The binder covers a patch on an archaeal thioredoxin made of one helix face and the loops near it, where charged and polar side chains mingle with leucine, isoleucine and methionine. The binder is a 94-residue helical minibinder that meets this surface with its second and third helices. All structures here are computed, and every verdict on binding is a prediction drawn from the modelled interface, with nothing measured.

Target sequence: MELKFFESPTCPDCPAAKKNVKEILAKFKLLEKLKFFDISTDDGRIESLNCMVMGSPTLVVDEEVITKDILLDAKKLENELKGRIN

Starting binder: SSLAEKMKEASRKIRETVELLEKLVVELEEVLEKASKENRDKIEKAIKRVKRKMERALEMLRKLKDEEGFEILELLNKVLVKTVEEVREIIAAN

This is the structural model for those sequences.
């Protein structure tokens, strides 16, 4: 299972989304599998393009994209991740 | 050279790579038809992933018209070229 979080230094929602993602993945004992990519860098942008992701914050679970509106809602995010982990 | 000339060159490179990927998808589909049950799921997922990347690449060509867009398109071609290499490896392994 691959877990990729895409962020940038200028992204105002990224701190809140990142906190939600880290807390929920810790509950599922998956936090250690989470990788971070800064899309303001070439390497981070390349990885976002590999995943067909344009913006931040974005979480990719294997090949499925979870966008900002879900990431900022901890209950929606937990439900979304629960359904994909199993 | 101007931004317009840079964008034409980037567009040409990306369209050429997408055309190559289109041909490789046909080969992947032929490989899928002959694949063992063990490999079918992996090959099907690869076909879907490549088709989505091709569709997204063409969307980005239509939408990205400024200097920042040009920089993204340059990286996109590198990503697509690596995708070509990955698909060729799958074809060769099967």
């Amino acid at each position: 299972m691959e877990l990729k979080f895409f962020e940038s230094p200028t992204c105002p929602d990224c701190p809140a989304a990142k906190k939600n993602v880290k807390e929920i993945l810790a509950k599922f004992k998956l936090l250690e599998k989470l990788k971070f990519f800064d899309i303001s860098t070439d390497d981070g942008r390349i990885e976002s393009l590999n995943c067909m992701v344009m913006g931040s914050p974005t979480l990719v679970v294997d090949e499925e994209v979870i966008t900002k509106d879900i990431l900022l809602d901890a209950k929606k995010l937990e439900n979304e991740l629960k359904g994909r982990i199993n | 050279s101007s931004l317009a000339e840079k964008m034409k060159e980037a567009s040409r490179k990306i369209r050429e790579t997408v055309e190559l990927l289109e041909k490789l998808v046909v080969e992947l589909e032929e490989v899928l038809e002959k694949a063992s049950k063990e490999n079918r799921d992996k090959i099907e997922k690869a076909i879907k992933r490549v088709k989505r990347k091709m569709e997204r690449a063409l969307e980005m060509l239509r939408k990205l018209k400024d200097e920042e867009g040009f920089e993204i398109l340059e990286l996109l071609n590198k990503v697509l070229v690596k995708t070509v290499e990955e698909v060729r490896e799958i074809i060769a392994a099967n």

Each trial makes one mutation in the best design so far, initially the starting binder, and is judged against it.

What does V79P, in the binder's third helix, do? Result: a predicted loss. The valine rests against target I46, L49 and N50, while the proline variant cannot be placed reliably on the target. Proline lacks a backbone NH for helical hydrogen bonding, so it may distort this stretch.

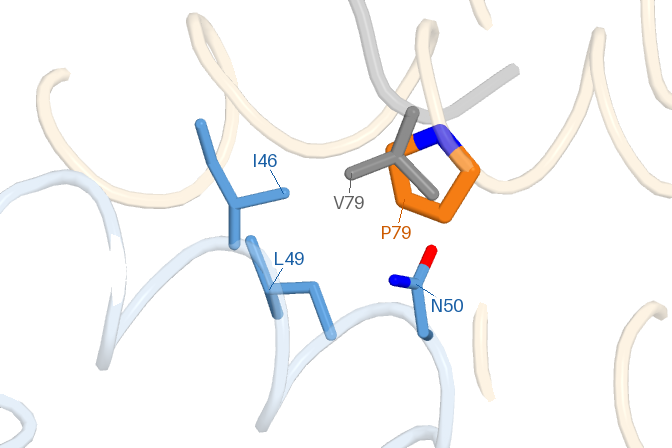
V79P beside target I46, L49 and N50, with the old side chain gray, the new one orange and target residues blue. These views use one predicted model apiece and draw its polar contacts as dashes; the description keeps to bonds found in a majority of the models.

How does I72Y, earlier in the same helix, fare? Result: predicted binding falls. The isoleucine only grazes target R45 and L49, and with tyrosine the modelled complex becomes uncertain. A long ring with a polar tip may not fit here, though there are no dependable contacts to confirm it.

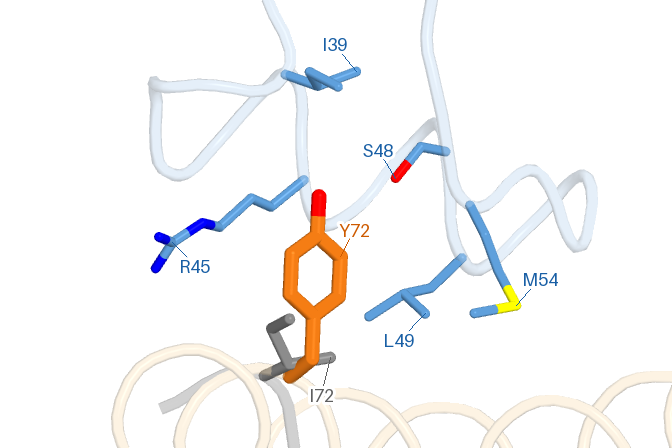
I72Y with target I39, R45, S48, L49 and M54.

What happens with V79L? Result: a large predicted loss. Leucine is nonpolar like valine, yet the fit against target I46, L49 and N50 gives way to an unreliable binding arrangement. Its extra length and different branching may crowd the target helix.

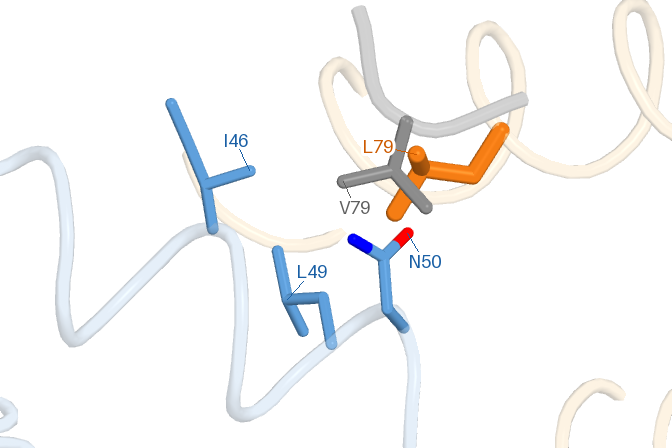
V79L with target I46, L49 and N50.

What comes of L76I, also in the third helix? Result: the prediction is a loss. The leucine lightly brushes target L49, and the isoleucine variant has no trustworthy placement. The two are isomers, so shape or isoleucine's lower helix preference could matter, but the contacts do not settle it.

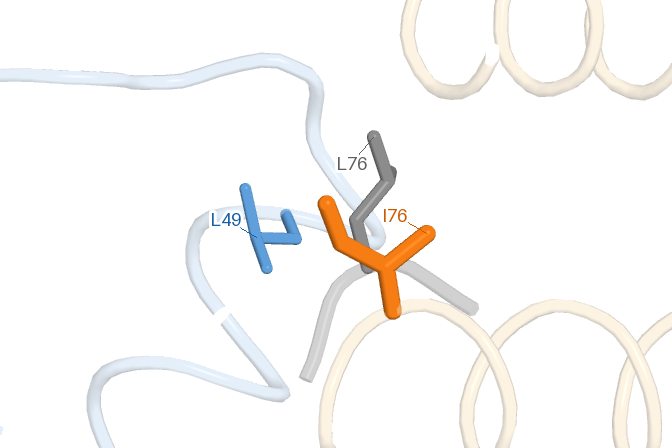
L76I with target L49.

And K53T, in the binder's second helix? Result: this mutation brings a predicted loss. Lysine lies along target N50 and M52, whereas threonine leaves the docking in doubt. The short side chain probably cannot cover the same ground.

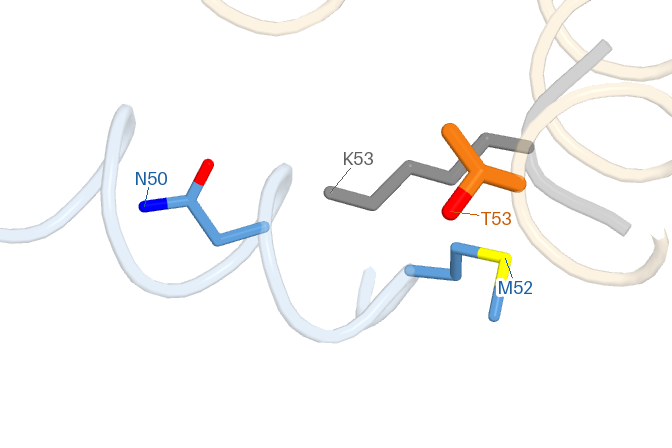
K53T with target N50 and M52.

How does V79N compare? Result: the predicted loss is large, and the binder again has no dependable position. Asparagine would bring a polar amide against target I46 and L49, a costly place to bury one. Taken together, the substitutions suggest that binder position 79 needs a compact, nonpolar residue that keeps the helix regular. The starting binder is still the best design so far.

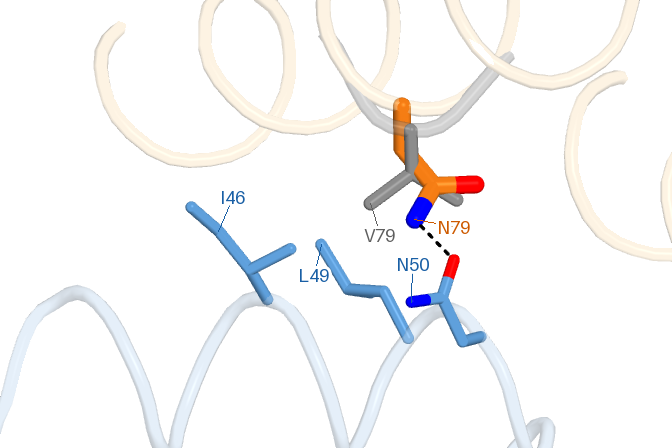
V79N with target I46, L49 and N50.

What is the effect of E71R, near the start of the third helix? Result: a predicted gain. The glutamate has no lasting contact with the target. Arginine forms a salt bridge with target D42 and hydrogen bonds to the backbone of target S40 and T41. It also comes near the positive target R45, but the favorable pairings appear to outweigh that repulsion. E71R is carried forward.

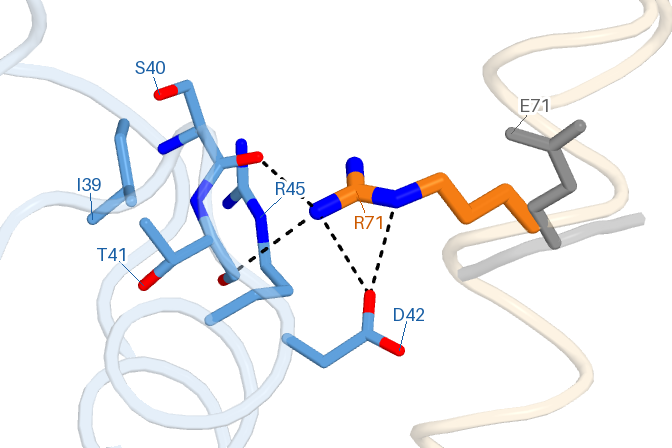
E71R with target I39, S40, T41, D42 and R45.

Where does R56F, in the second helix, lead? Result: predicted binding makes a large gain. Arginine only skims target M52, while phenylalanine settles against target L49, M52 and M54. Flexible methionines mold well to aromatic rings, and covering this greasy patch likely drives the gain. Nearby, binder K53 gains a hydrogen bond to target N50 and binder I72 meets target M54, although binder M60 leaves target L49. The best design so far now carries E71R and R56F.

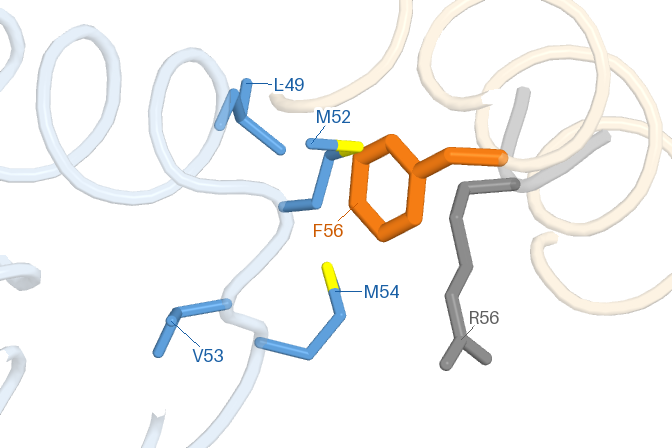
R56F with target L49, M52, V53 and M54.

What about M60L, a turn further along that helix? Result: the prediction is essentially unchanged. Leucine leans on target M54 as methionine does, so either nonpolar side chain seems to serve. Binder L64 loses contact with target M54 and binder L76 with target L49, at no evident net cost. Methionine stays.

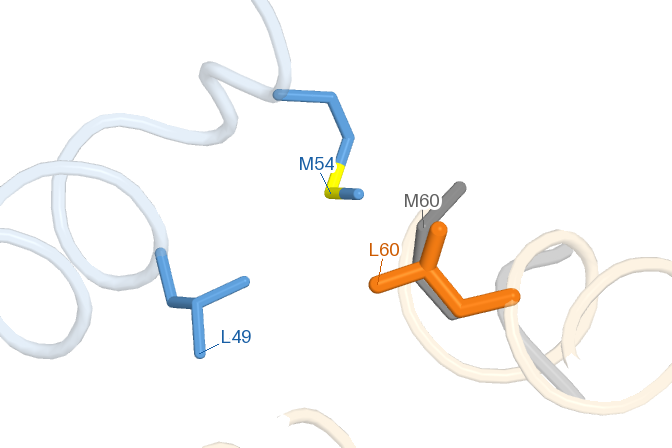
M60L with target L49 and M54.

What does F56K do? Result: a large loss is predicted. The ring's snug fit against target L49, M52 and M54 shrinks to a glancing touch of lysine on the methionines. Binder I72 loses target M54 and binder L76 loses target L49, while binder M60 regains target L49. Lysine and arginine both fare much worse than phenylalanine, which suggests that this patch favors a broad nonpolar face over a flexible, charged chain. Phenylalanine is kept.

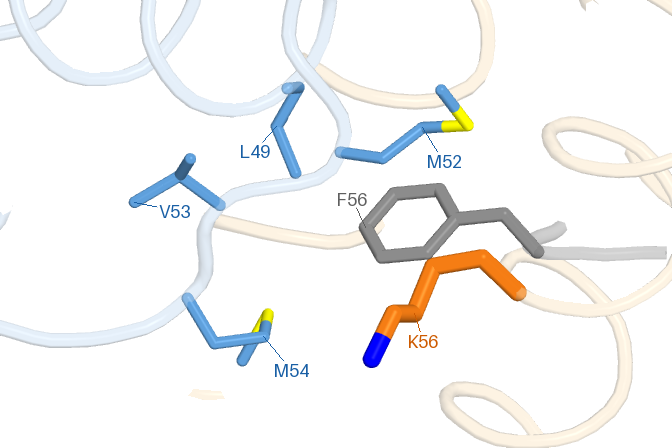
F56K with target L49, M52, V53 and M54.

How does E30A, in the binder's first helix, turn out? Result: predicted binding holds level. Neither glutamate nor alanine engages the target consistently, so this charge seems to matter little to the interface. The mutation is not kept.

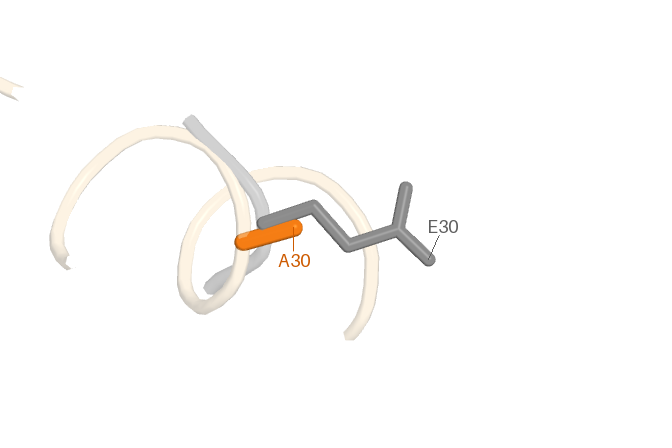
E30A, with no target residue near enough to draw.

What follows from L20I, in the same helix? Result: no real change is predicted. One nonpolar isomer replaces another, and neither makes regular contact with the target. Leucine remains.

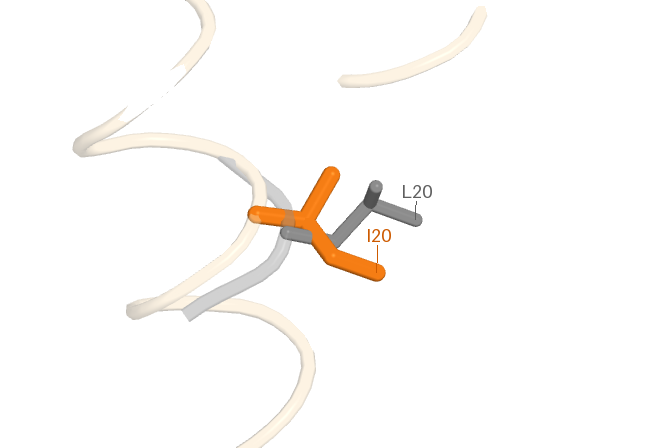
L20I, with no target residue in range to show.

And N77Y, in the third helix? Result: neither a predicted gain nor a loss. Although this helix carries much of the interface, neither asparagine nor tyrosine here holds on to the target, so the added ring apparently has nothing to cover. Asparagine stays.

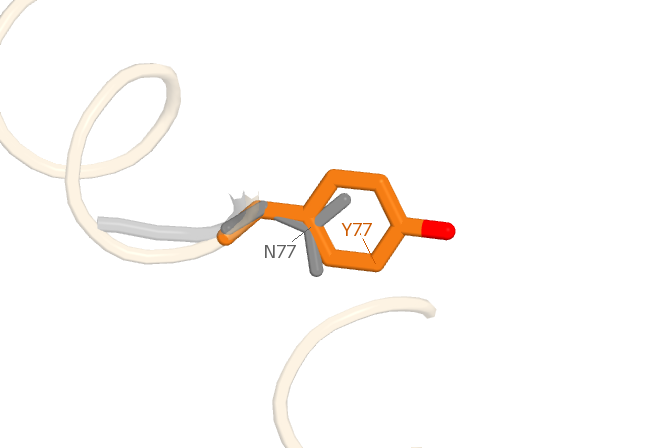
N77Y, with no target residue close enough to appear.

How does the design respond to E19A, in the first helix? Result: the prediction stays about where it is. Alanine removes a negative charge, but neither residue has a persistent partner on the target. The best design so far is unaltered.

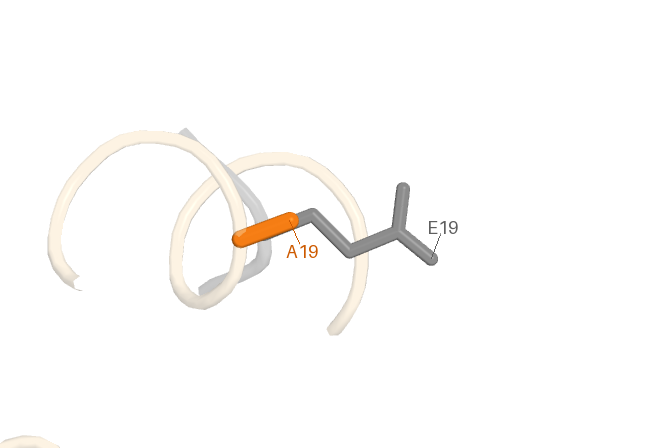
E19A, with no neighboring target residue to draw.

What happens with R49L, in the binder's second helix? Result: predicted binding is much the same. The arginine's salt bridge to target E63 is replaced by a faint leucine contact with target M52, and binder K53 no longer rests against target N50. The bridge may be worth little, as is common for ion pairs that compete with water. Arginine is retained.

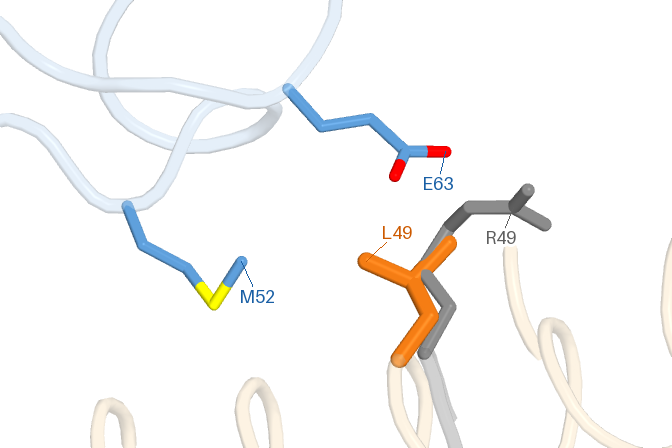
Binder mutation R49L with target M52 and E63.

What does L75V, in the third helix, bring? Result: a predicted loss. Leucine lies across target D42, R45 and I46. The shorter valine keeps target R45 and I46 and picks up target L49, but no longer reaches target D42. The salt bridges from binder R71 to target D42 and from binder R49 to target E63 also disappear. Leucine's reach may help seat the binder so that R71 can pair, and it is kept.

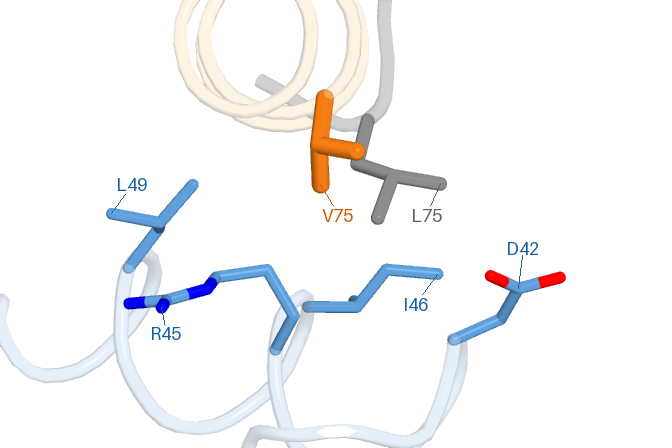
L75V with target D42, R45, I46 and L49.

How does R49N in the binder fare? Result: no appreciable predicted change. Asparagine gives up the salt bridge to target E63 and only brushes target M52. A polar and a nonpolar replacement both do about as well as arginine, suggesting that this bridge is dispensable. The mutation is not adopted.

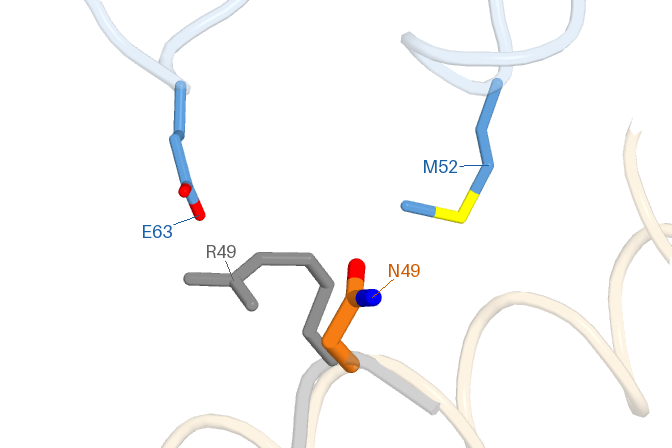
Binder mutation R49N with target M52 and E63.

The best design overall is the starting binder with E71R and R56F. It shows a large predicted gain over the start, and its interface is modelled with confidence.

Final binder: SSLAEKMKEASRKIRETVELLEKLVVELEEVLEKASKENRDKIEKAIKRVKRKMEFALEMLRKLKDEEGFRILELLNKVLVKTVEEVREIIAAN

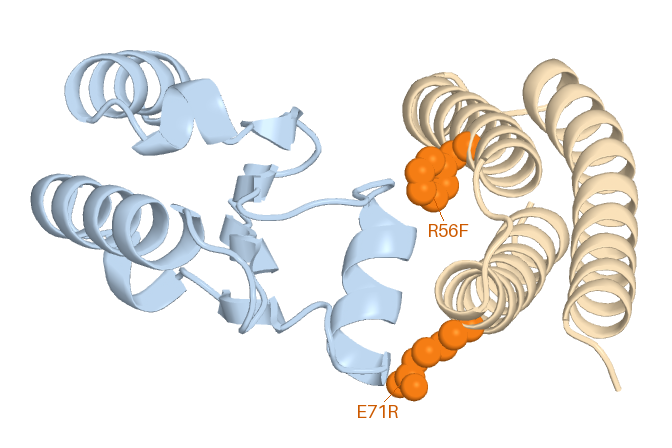
The whole final complex, with the target pale blue, the binder pale orange and the side chains that differ from the start as orange spheres.

The predictions favor a binder that covers the nonpolar patch of target L49, M52 and M54. Phenylalanine at binder position 56 does this far better than arginine or lysine. Beside it, methionine or leucine suits binder position 60, and the long binder K53 reaches target N50 and M52.

Along the target helix, the predictions favor a closely matched set of aliphatic side chains on the binder: isoleucine at 72, leucine at 75 and 76, and valine at 79. At the edge they favor arginine at binder position 71, paired with target D42. The bridge from binder position 49 to target E63 appears optional, and the mutations tried at binder positions 19, 20, 30 and 77 make little difference.

The changes to avoid, by these predictions, are a positive charge at binder position 56, shortening 53 to threonine or 75 to valine, tyrosine at 72, isoleucine at 76, and proline, leucine or asparagine at 79. Against this target helix, side-chain shape appears to matter along with nonpolar character, since even conservative swaps bring predicted losses.